Side-chain swaps in a nanobody designed against CutA

The target was the divalent-cation tolerance protein CutA from Bdelloidea: MSNNISSEYSACITTVSTDEIARKLARSLVESHLAACVNIIPNVQSIYEWKSKIHEDNEIILMIKTRHEYVPQLIEFVKKNHPYEIPELIELPIKNGNLDYLKWIDEIVKQKSST

The starting binder was a nanobody of 126 residues, numbered sequentially along the chain: DVQLVESGGGLVQAGGSLRVSCAASGRTFDLGSMGWFRQAPGKEREFVAAISLSIGKTYYADSVKGRFTISRDSAKNTVYLQMNSLKPEDTAVYYCAAGDDSRRPLVVDAADVDYWGQGTQVTVSS

In silico complex, binder last:
């Protein structure tokens, strides 16, 4: 057991506007083995400034579980496949967790083919 | 206001190619994205492709990925849809769409569209 597992695994966050887009992006991430799991969290109210105006929108959060080493590739994949001009994608390191679950993440994402 | 004028529609055989274009005029400085929707007879209008006018990011419907390419001219006032490997199922009226730059999504959903063109007919014969 290691106190430093956060450097190996991450939960990444992005948001989308519709359930259809959420399911499509989530499925693509798992099928490409960039993520082991994507949680779809609906009914999120977002308040933000964009182009000098304050907006209030309903959004959907995708919580993407993967290894830290794949995050750069995940960022590029989401940028290409996300309908927002500037999509949110942030990395949250997993500080600790059930080691069997984290090992399962390894097993899924190791199947990712190179380039 | 903004006016959108499509051109380039027509009749083409299955497997063929066609390029449609959309010219924007008027207050085009405030546009953030442009794109294409299509409507086949008896069907709802559906998203095809969109492009950001500021950074050139593109987004495609799954049904057209790999076959259609959206692009823009250097002045950002005209967008093009290159349609290759056309199928009879692509037969539809193709509508140009544009959205205000205050919108975060590209024009991928009708709710994000502020301006529509009149449409151009594309017919793919089998």
């Amino acid at each position: 057991m290691s106190n430093n597992i956060s450097s190996e695994y991450s939960a990444c966050i992005t948001t989308v506007s519709t359930d259809e887009i959420a399911r499509k992006l989530a499925r693509s991430l798992v099928e490409s083995h960039l993520a082991a799991c994507v949680n779809i969290i609906p009914n999120v109210q977002s308040i933000y400034e964009w182009k000098s105006k304050i907006h209030e929108d309903n959004e959907i959060i995708l919580m993407i579980k993967t290894r830290h080493e794949y995050v750069p590739q995940l960022i590029e994949f989401v940028k290409k496949n996300h309908p927002y001009e500037i999509p949110e994608l942030i990395e949250l390191p997993i500080k600790n967790g059930n080691l069997d679950y984290l090992k399962w993440i390894d097993e899924i994402v190791k199947q990712k083919s190179s380039t | 206001d903004v006016q959108l004028v499509e051109s380039g529609g027509g009749l083409v055989q299955a497997g063929g190619s066609l390029r449609v274009s959309c010219a924007a005029s008027g207050r085009t400085f405030d546009l953030g994205s442009m794109g294409w929707f299509r409507q086949a007879p008896g069907k709802e209008r559906e998203f095809v492709a969109a492009i950001s006018l500021s950074i050139g990011k593109t987004y495609y419907a799954d049904s057209v990925k790999g076959r259609f390419t959206i692009s823009r001219d250097s002045a950002k006032n005209t967008v093009y849809l290159q349609m290759n490997s056309l199928k009879p199922e692509d037969t539809a009226v193709y509508y140009c769409a544009a959205g205000d730059d205050s919108r975060r999504p590209l024009v991928v959903d009708a709710a994000d569209v502020d301006y529509w063109g009149q449409g151009t007919q594309v017919t793919v014969s089998s």

The site centred on the target's N81 to P87 loop, flanked by strand residues such as Y48, W50 and E59 and helix residues such as K24 and K79. The nanobody met it mainly through CDR2 and CDR3. All structures and binding changes here came from computer prediction, and none was measured in the lab. Each round was compared with the reference, the best design so far.

Round 1 combined G56D and D101E, and the pair was expected to hurt. The binder's G56 in CDR2 had made no lasting contact, and its D101 in CDR3 only grazed the target's W50 and K51. The variant could not be placed reliably, and those sparse contacts did not explain why.

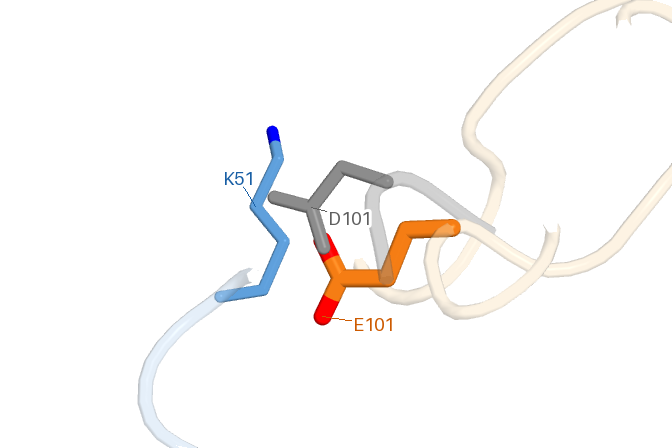
D101E beside the target's K51, with the old side chain gray, the new one orange and target residues blue. Here and below, any dashes link polar atoms that lie close in one sampled model; some don't hold up in repeat predictions, and the text doesn't count them.

In round 2, R104F was predicted to be deleterious. This CDR3 arginine had rested against the target's Y48, W50 and Y84, formed a salt bridge with its E59, and hydrogen-bonded backbone to backbone with its E85. Phenylalanine gave no dependable binding position. It can lie against aromatic rings, but probably could not replace the positive charge.

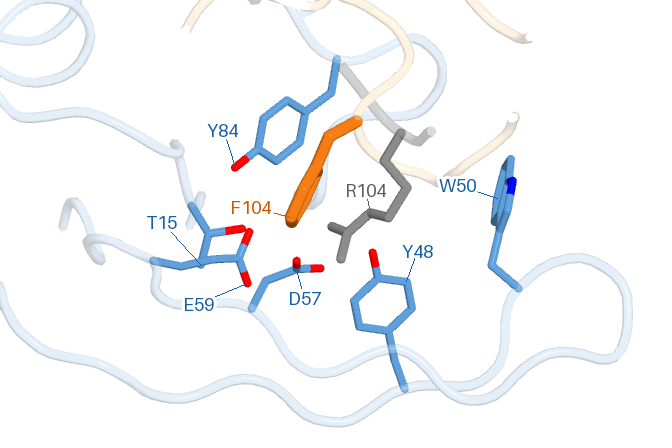
R104F among the target's Y48, W50, D57, E59 and Y84.

V108A, in round 3, was predicted to be neutral. The CDR3 valine had leaned on the target's P83, which alanine hardly reached, and the binder's D62 lost close contact with the target's K24. Neither contact seemed to contribute much. The reference kept its valine.

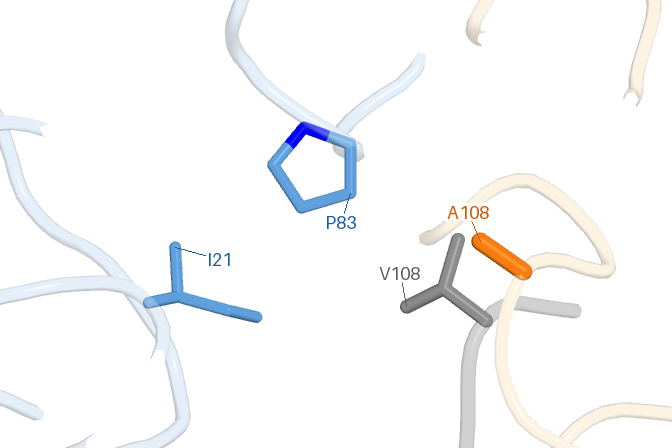
V108A near the target's I21 and P83.

Round 4 paired Y59K with D101N and gave a design expected to be a weaker binder. The CDR2 tyrosine had covered the target's N81, H82 and P83, whereas the aspartate was peripheral. No convincing complex emerged. Trading a broad ring for a flexible, charged chain was a plausible cause, though the swaps were not separated.

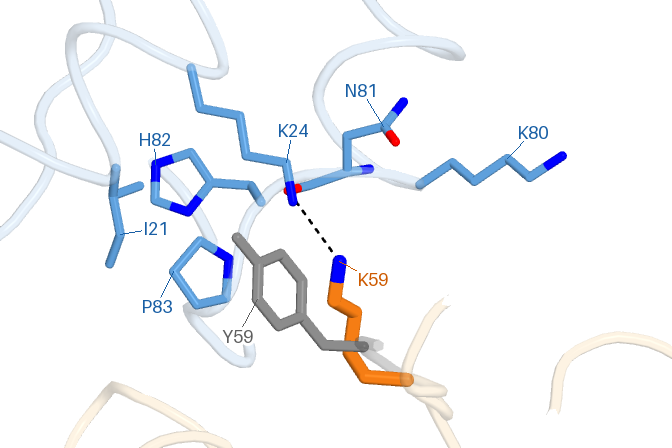
Y59K with the target's K24, N81, H82 and P83.

Round 5 tried S54F, which was expected to hurt. The CDR2 serine had donated a hydrogen bond to the target's E85, and with phenylalanine the binder's placement became uncertain. A bulky, greasy ring may have been a poor neighbour for this charged patch.

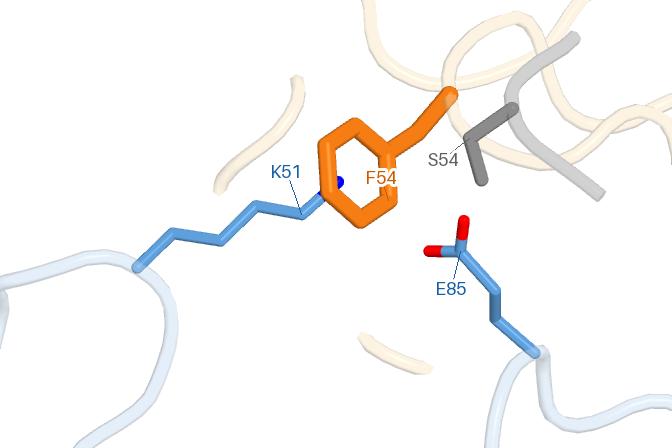
S54F near the target's K51 and E85.

S102H and P105T, both in CDR3, came together in round 6 and were predicted to be beneficial. Histidine, like serine, only brushed the target's W50 and H55. Threonine kept proline's contact with the target's Y84 and added a hydrogen bond to the backbone of P83, something proline cannot donate. That bond offered a likely explanation, although neither swap was tested alone. Both entered the reference.

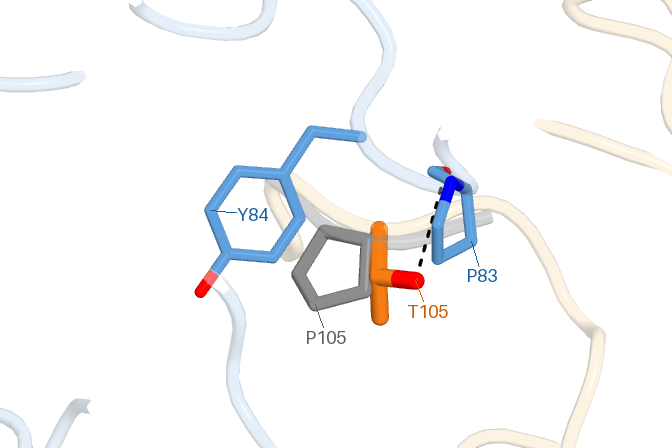
P105T beside the target's P83 and Y84.

Round 7 introduced R104G and L106F, and the result was expected to be a much weaker binder. In the new reference, the arginine also hydrogen-bonded to the target's Y48 and paired with its D57, while the binder's L106 bonded backbone to backbone with the target's P83. The variant found no clear seat. Removing the arginine side chain could account for that, leaving phenylalanine's effect unknown.

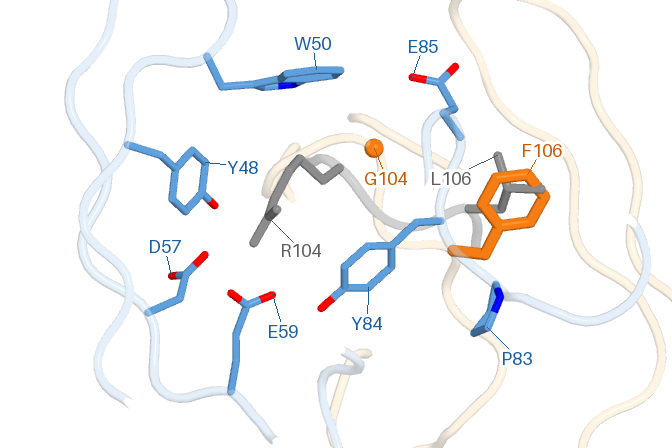
R104G and L106F with the target's Y48, W50, D57, E59, P83, Y84 and E85.

In round 8, H102S with T105S was predicted to be deleterious. Position 102 stayed marginal. The binder's S105 hydrogen-bonded to the target's E85, giving up threonine's contacts with P83 and Y84. The binder's D101 and R103 gained contacts around the target's Y48, W50 and K51, but its S52 lost hold of E85. Threonine's methyl group may have helped orient the hydroxyl toward P83, though the histidine was removed too.

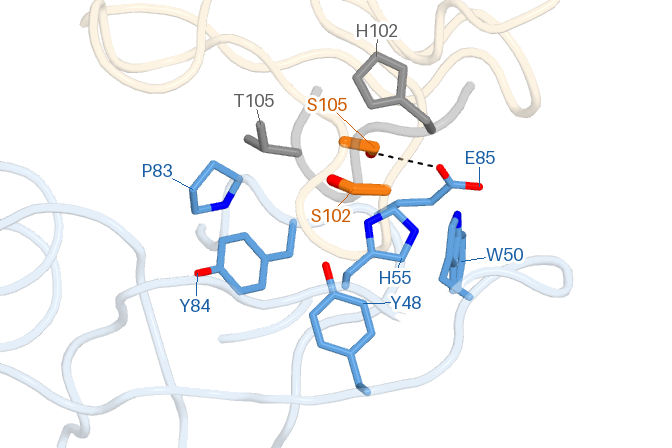
H102S and T105S with the target's Y48, W50, H55, P83, Y84 and E85.

I55P and V108T made up round 9 and were expected to hurt badly. The binder's I55 had rested against the target's E85, and its V108 against P83. No trustworthy arrangement was found. Since position 108 had tolerated alanine, suspicion fell on proline, which restricts the backbone and might have distorted CDR2.

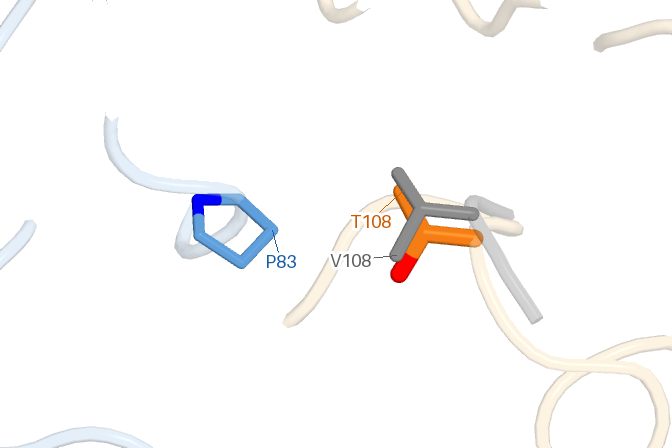
V108T next to the target's P83.

Round 10 tested R104P, predicted to be strongly deleterious. The binder no longer settled convincingly on the site. Proline offered neither arginine's reach along the target's aromatic rings nor its charge for D57 and E59. It also lacks a backbone NH, which may have disrupted pairing with the target's E85.

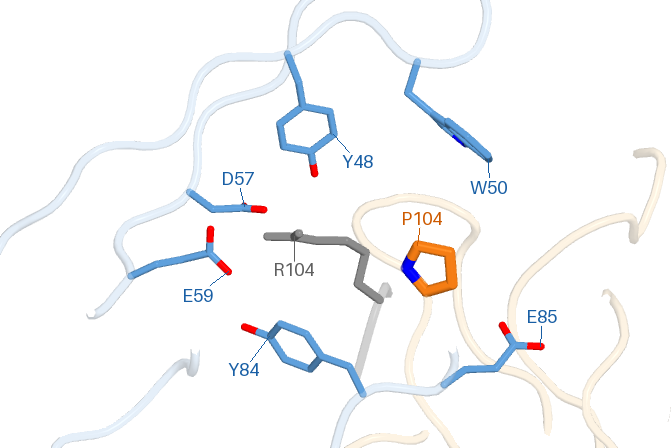
R104P among the target's Y48, W50, D57, E59, Y84 and E85.

Round 11 changed neighbours in CDR2, S54E and I55R, and the design was expected to be a stronger binder. Glutamate gave up serine's hydrogen bond to the target's E85 and found no regular partner. Arginine lay against E85 as isoleucine had, and added a salt bridge. Matching that negative charge probably outweighed the lost bond, although credit belonged to the pair. Both swaps were carried forward.

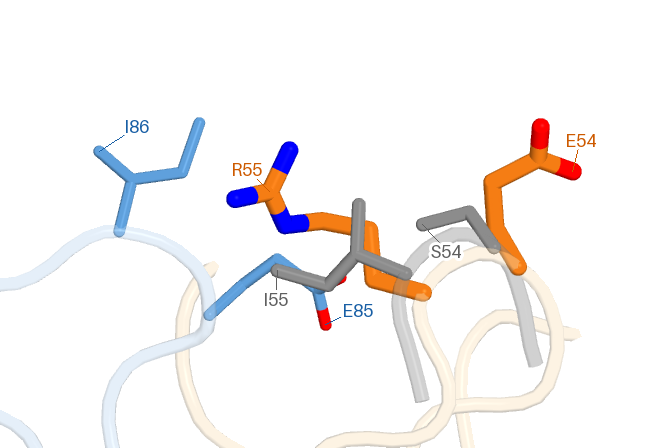
I55R and S54E near the target's E85 and I86.

D101E returned alone in round 12 and was expected to help. Both aspartate and glutamate hydrogen-bonded to the target's W50 through the binder's backbone, and the binder's R55 lost some close contact with E85, so these changes did not explain the gain. The result cast suspicion on G56D in round 1, though the surrounding sequence had since changed. E101 joined the reference.

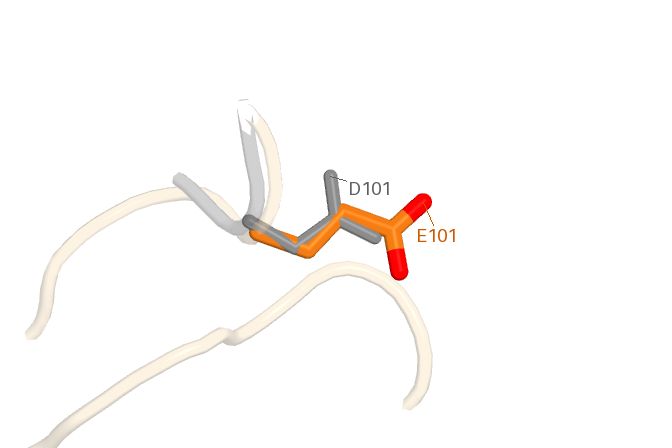
D101E, with no target residue close enough to be drawn.

With R104N, round 13 produced a design expected to be a far weaker binder. Its position on the target was unresolved. Asparagine is polar, but short and uncharged, so it probably could neither span the target's Y48, W50 and Y84 nor replace the salt bridge to E59.

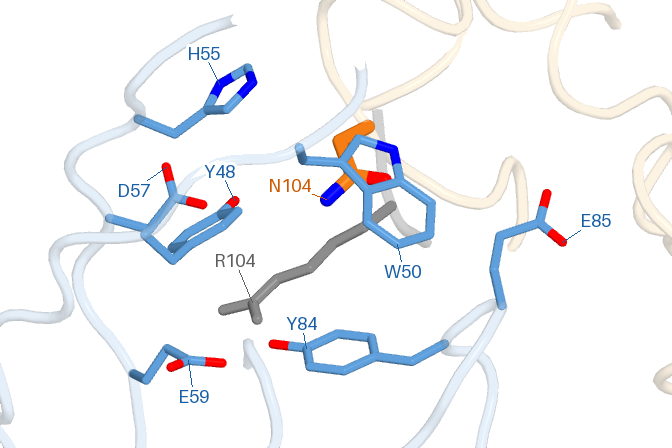
R104N laid onto the earlier design's pose, with the target's Y48, W50, D57, E59 and Y84.

Round 14 combined R103K and T105L in CDR3, a pairing predicted to be deleterious. Lysine merely skimmed the target's W50, as arginine had. Leucine sat against the target's P83 and Y84 but lost threonine's hydrogen bond to the P83 backbone. As in round 8, this suggested that the bond mattered, again with a second swap clouding the inference.

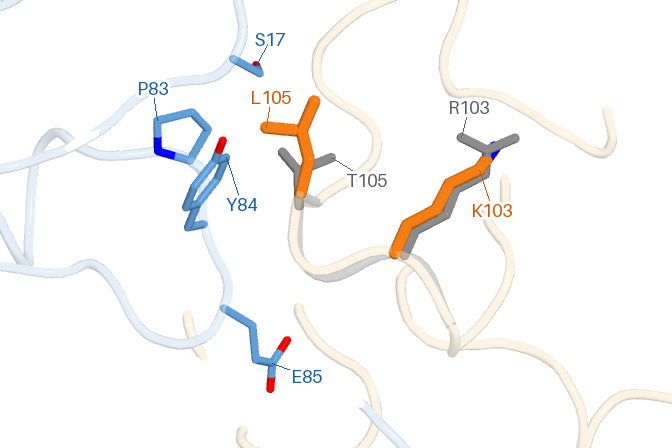
T105L and R103K with the target's S17, P83, Y84 and E85.

Y59S was expected to hurt in round 15. Tyrosine had lain across the target's N81, H82 and P83, whereas serine made no sustained contact. The binder's framework K65 also lost its hydrogen bond to N81. Serine kept a hydroxyl, so the ring's size and reach were probably what counted.

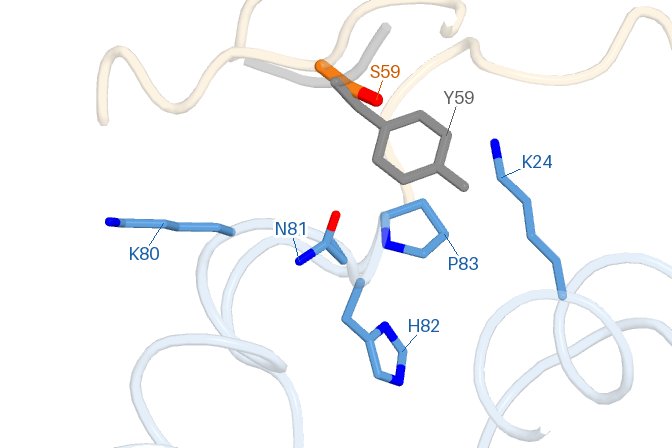
Y59S facing the target's K24, N81, H82 and P83.

In round 16, E101G and R104G were together predicted to be highly deleterious. The binder's G101 lost the backbone bond to the target's W50. Its G104 kept the backbone bond to E85, but the aromatic contacts and the salt bridge to E59 vanished. The binder's E54, paired with the target's K51 in the reference, lost that link too. Backbone pairing at 104 seemed insufficient, although both glycines may have contributed.

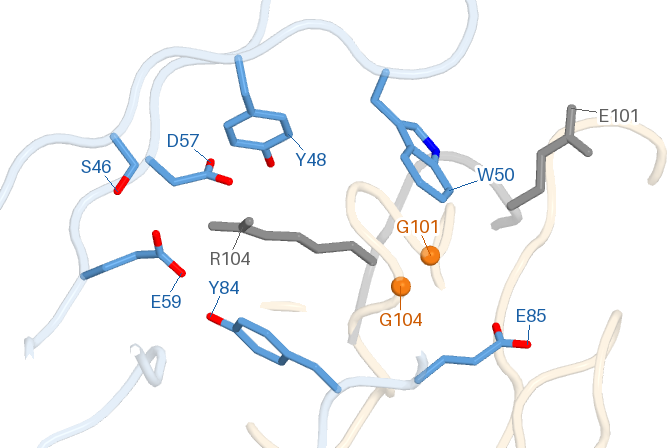
R104G and E101G with the target's Y48, W50, E59, Y84 and E85.

Round 17 brought S33H and Y59N, which were expected to hurt considerably. In CDR1, histidine just reached the target's E85, where serine had made no lasting contact. Asparagine only grazed the target's K80 to P83, replacing tyrosine's firm contact with N81 to P83. The binder's E101 also lost its bond to W50. This fitted a need for the ring, but the histidine may have added to the damage.

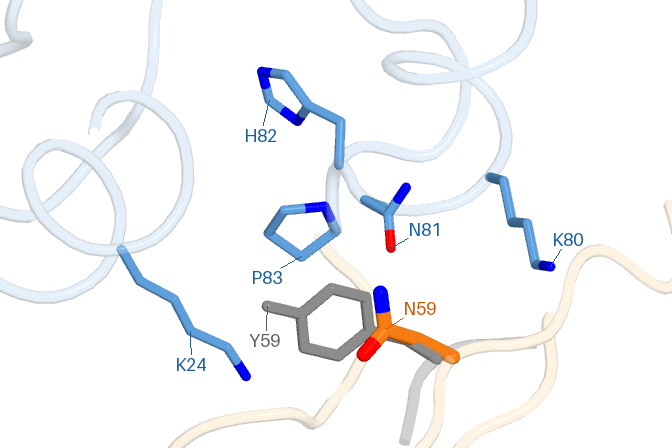
Y59N facing the target's K24, K80, N81, H82 and P83.

The best design overall came from round 12 and carried S54E, I55R, D101E, S102H and P105T. It was expected to be a much stronger binder than the start, with moderate confidence in the modelled interface: DVQLVESGGGLVQAGGSLRVSCAASGRTFDLGSMGWFRQAPGKEREFVAAISLERGKTYYADSVKGRFTISRDSAKNTVYLQMNSLKPEDTAVYYCAAGDEHRRTLVVDAADVDYWGQGTQVTVSS

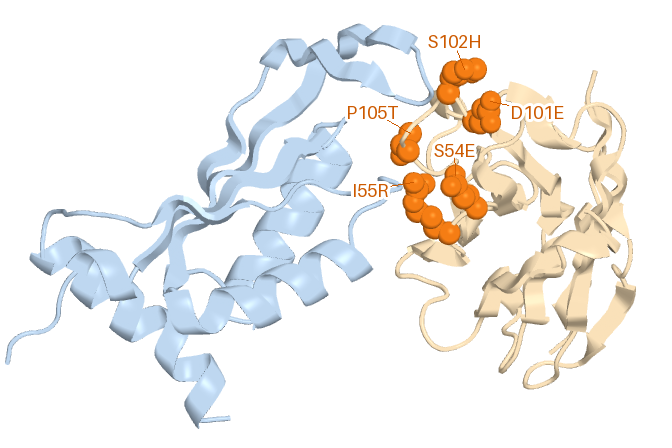
The final complex, with the target pale blue, the binder pale orange and side chains that differ from the start as orange spheres.

The predictions favored a binder that grips the target's P83 to E85 stretch from both CDR2 and CDR3. The clearest preference was for arginine at binder position 104, long enough to lie against the target's Y48, W50 and Y84 and charged to meet its E59. Binder position 59 favored tyrosine's broad ring over the target's N81 to P83. Threonine at 105 combined contact with the target's Y84 and a hydrogen bond to its P83 backbone, and arginine at 55 complemented the target's E85, though each arrived with another swap. The binder's S52, K57 and L106 also hydrogen-bonded to this loop, but were never changed alone.

Around that core, the predictions favored glutamate at binder position 101 and accepted E54 and H102, which in the final design met the target's K51 and K53 respectively. Position 108 tolerated alanine. They argued against replacing the binder's R104, shrinking its Y59 or putting phenylalanine at 54, and, more tentatively, against proline at 55, aspartate at 56, and serine or leucine at 105.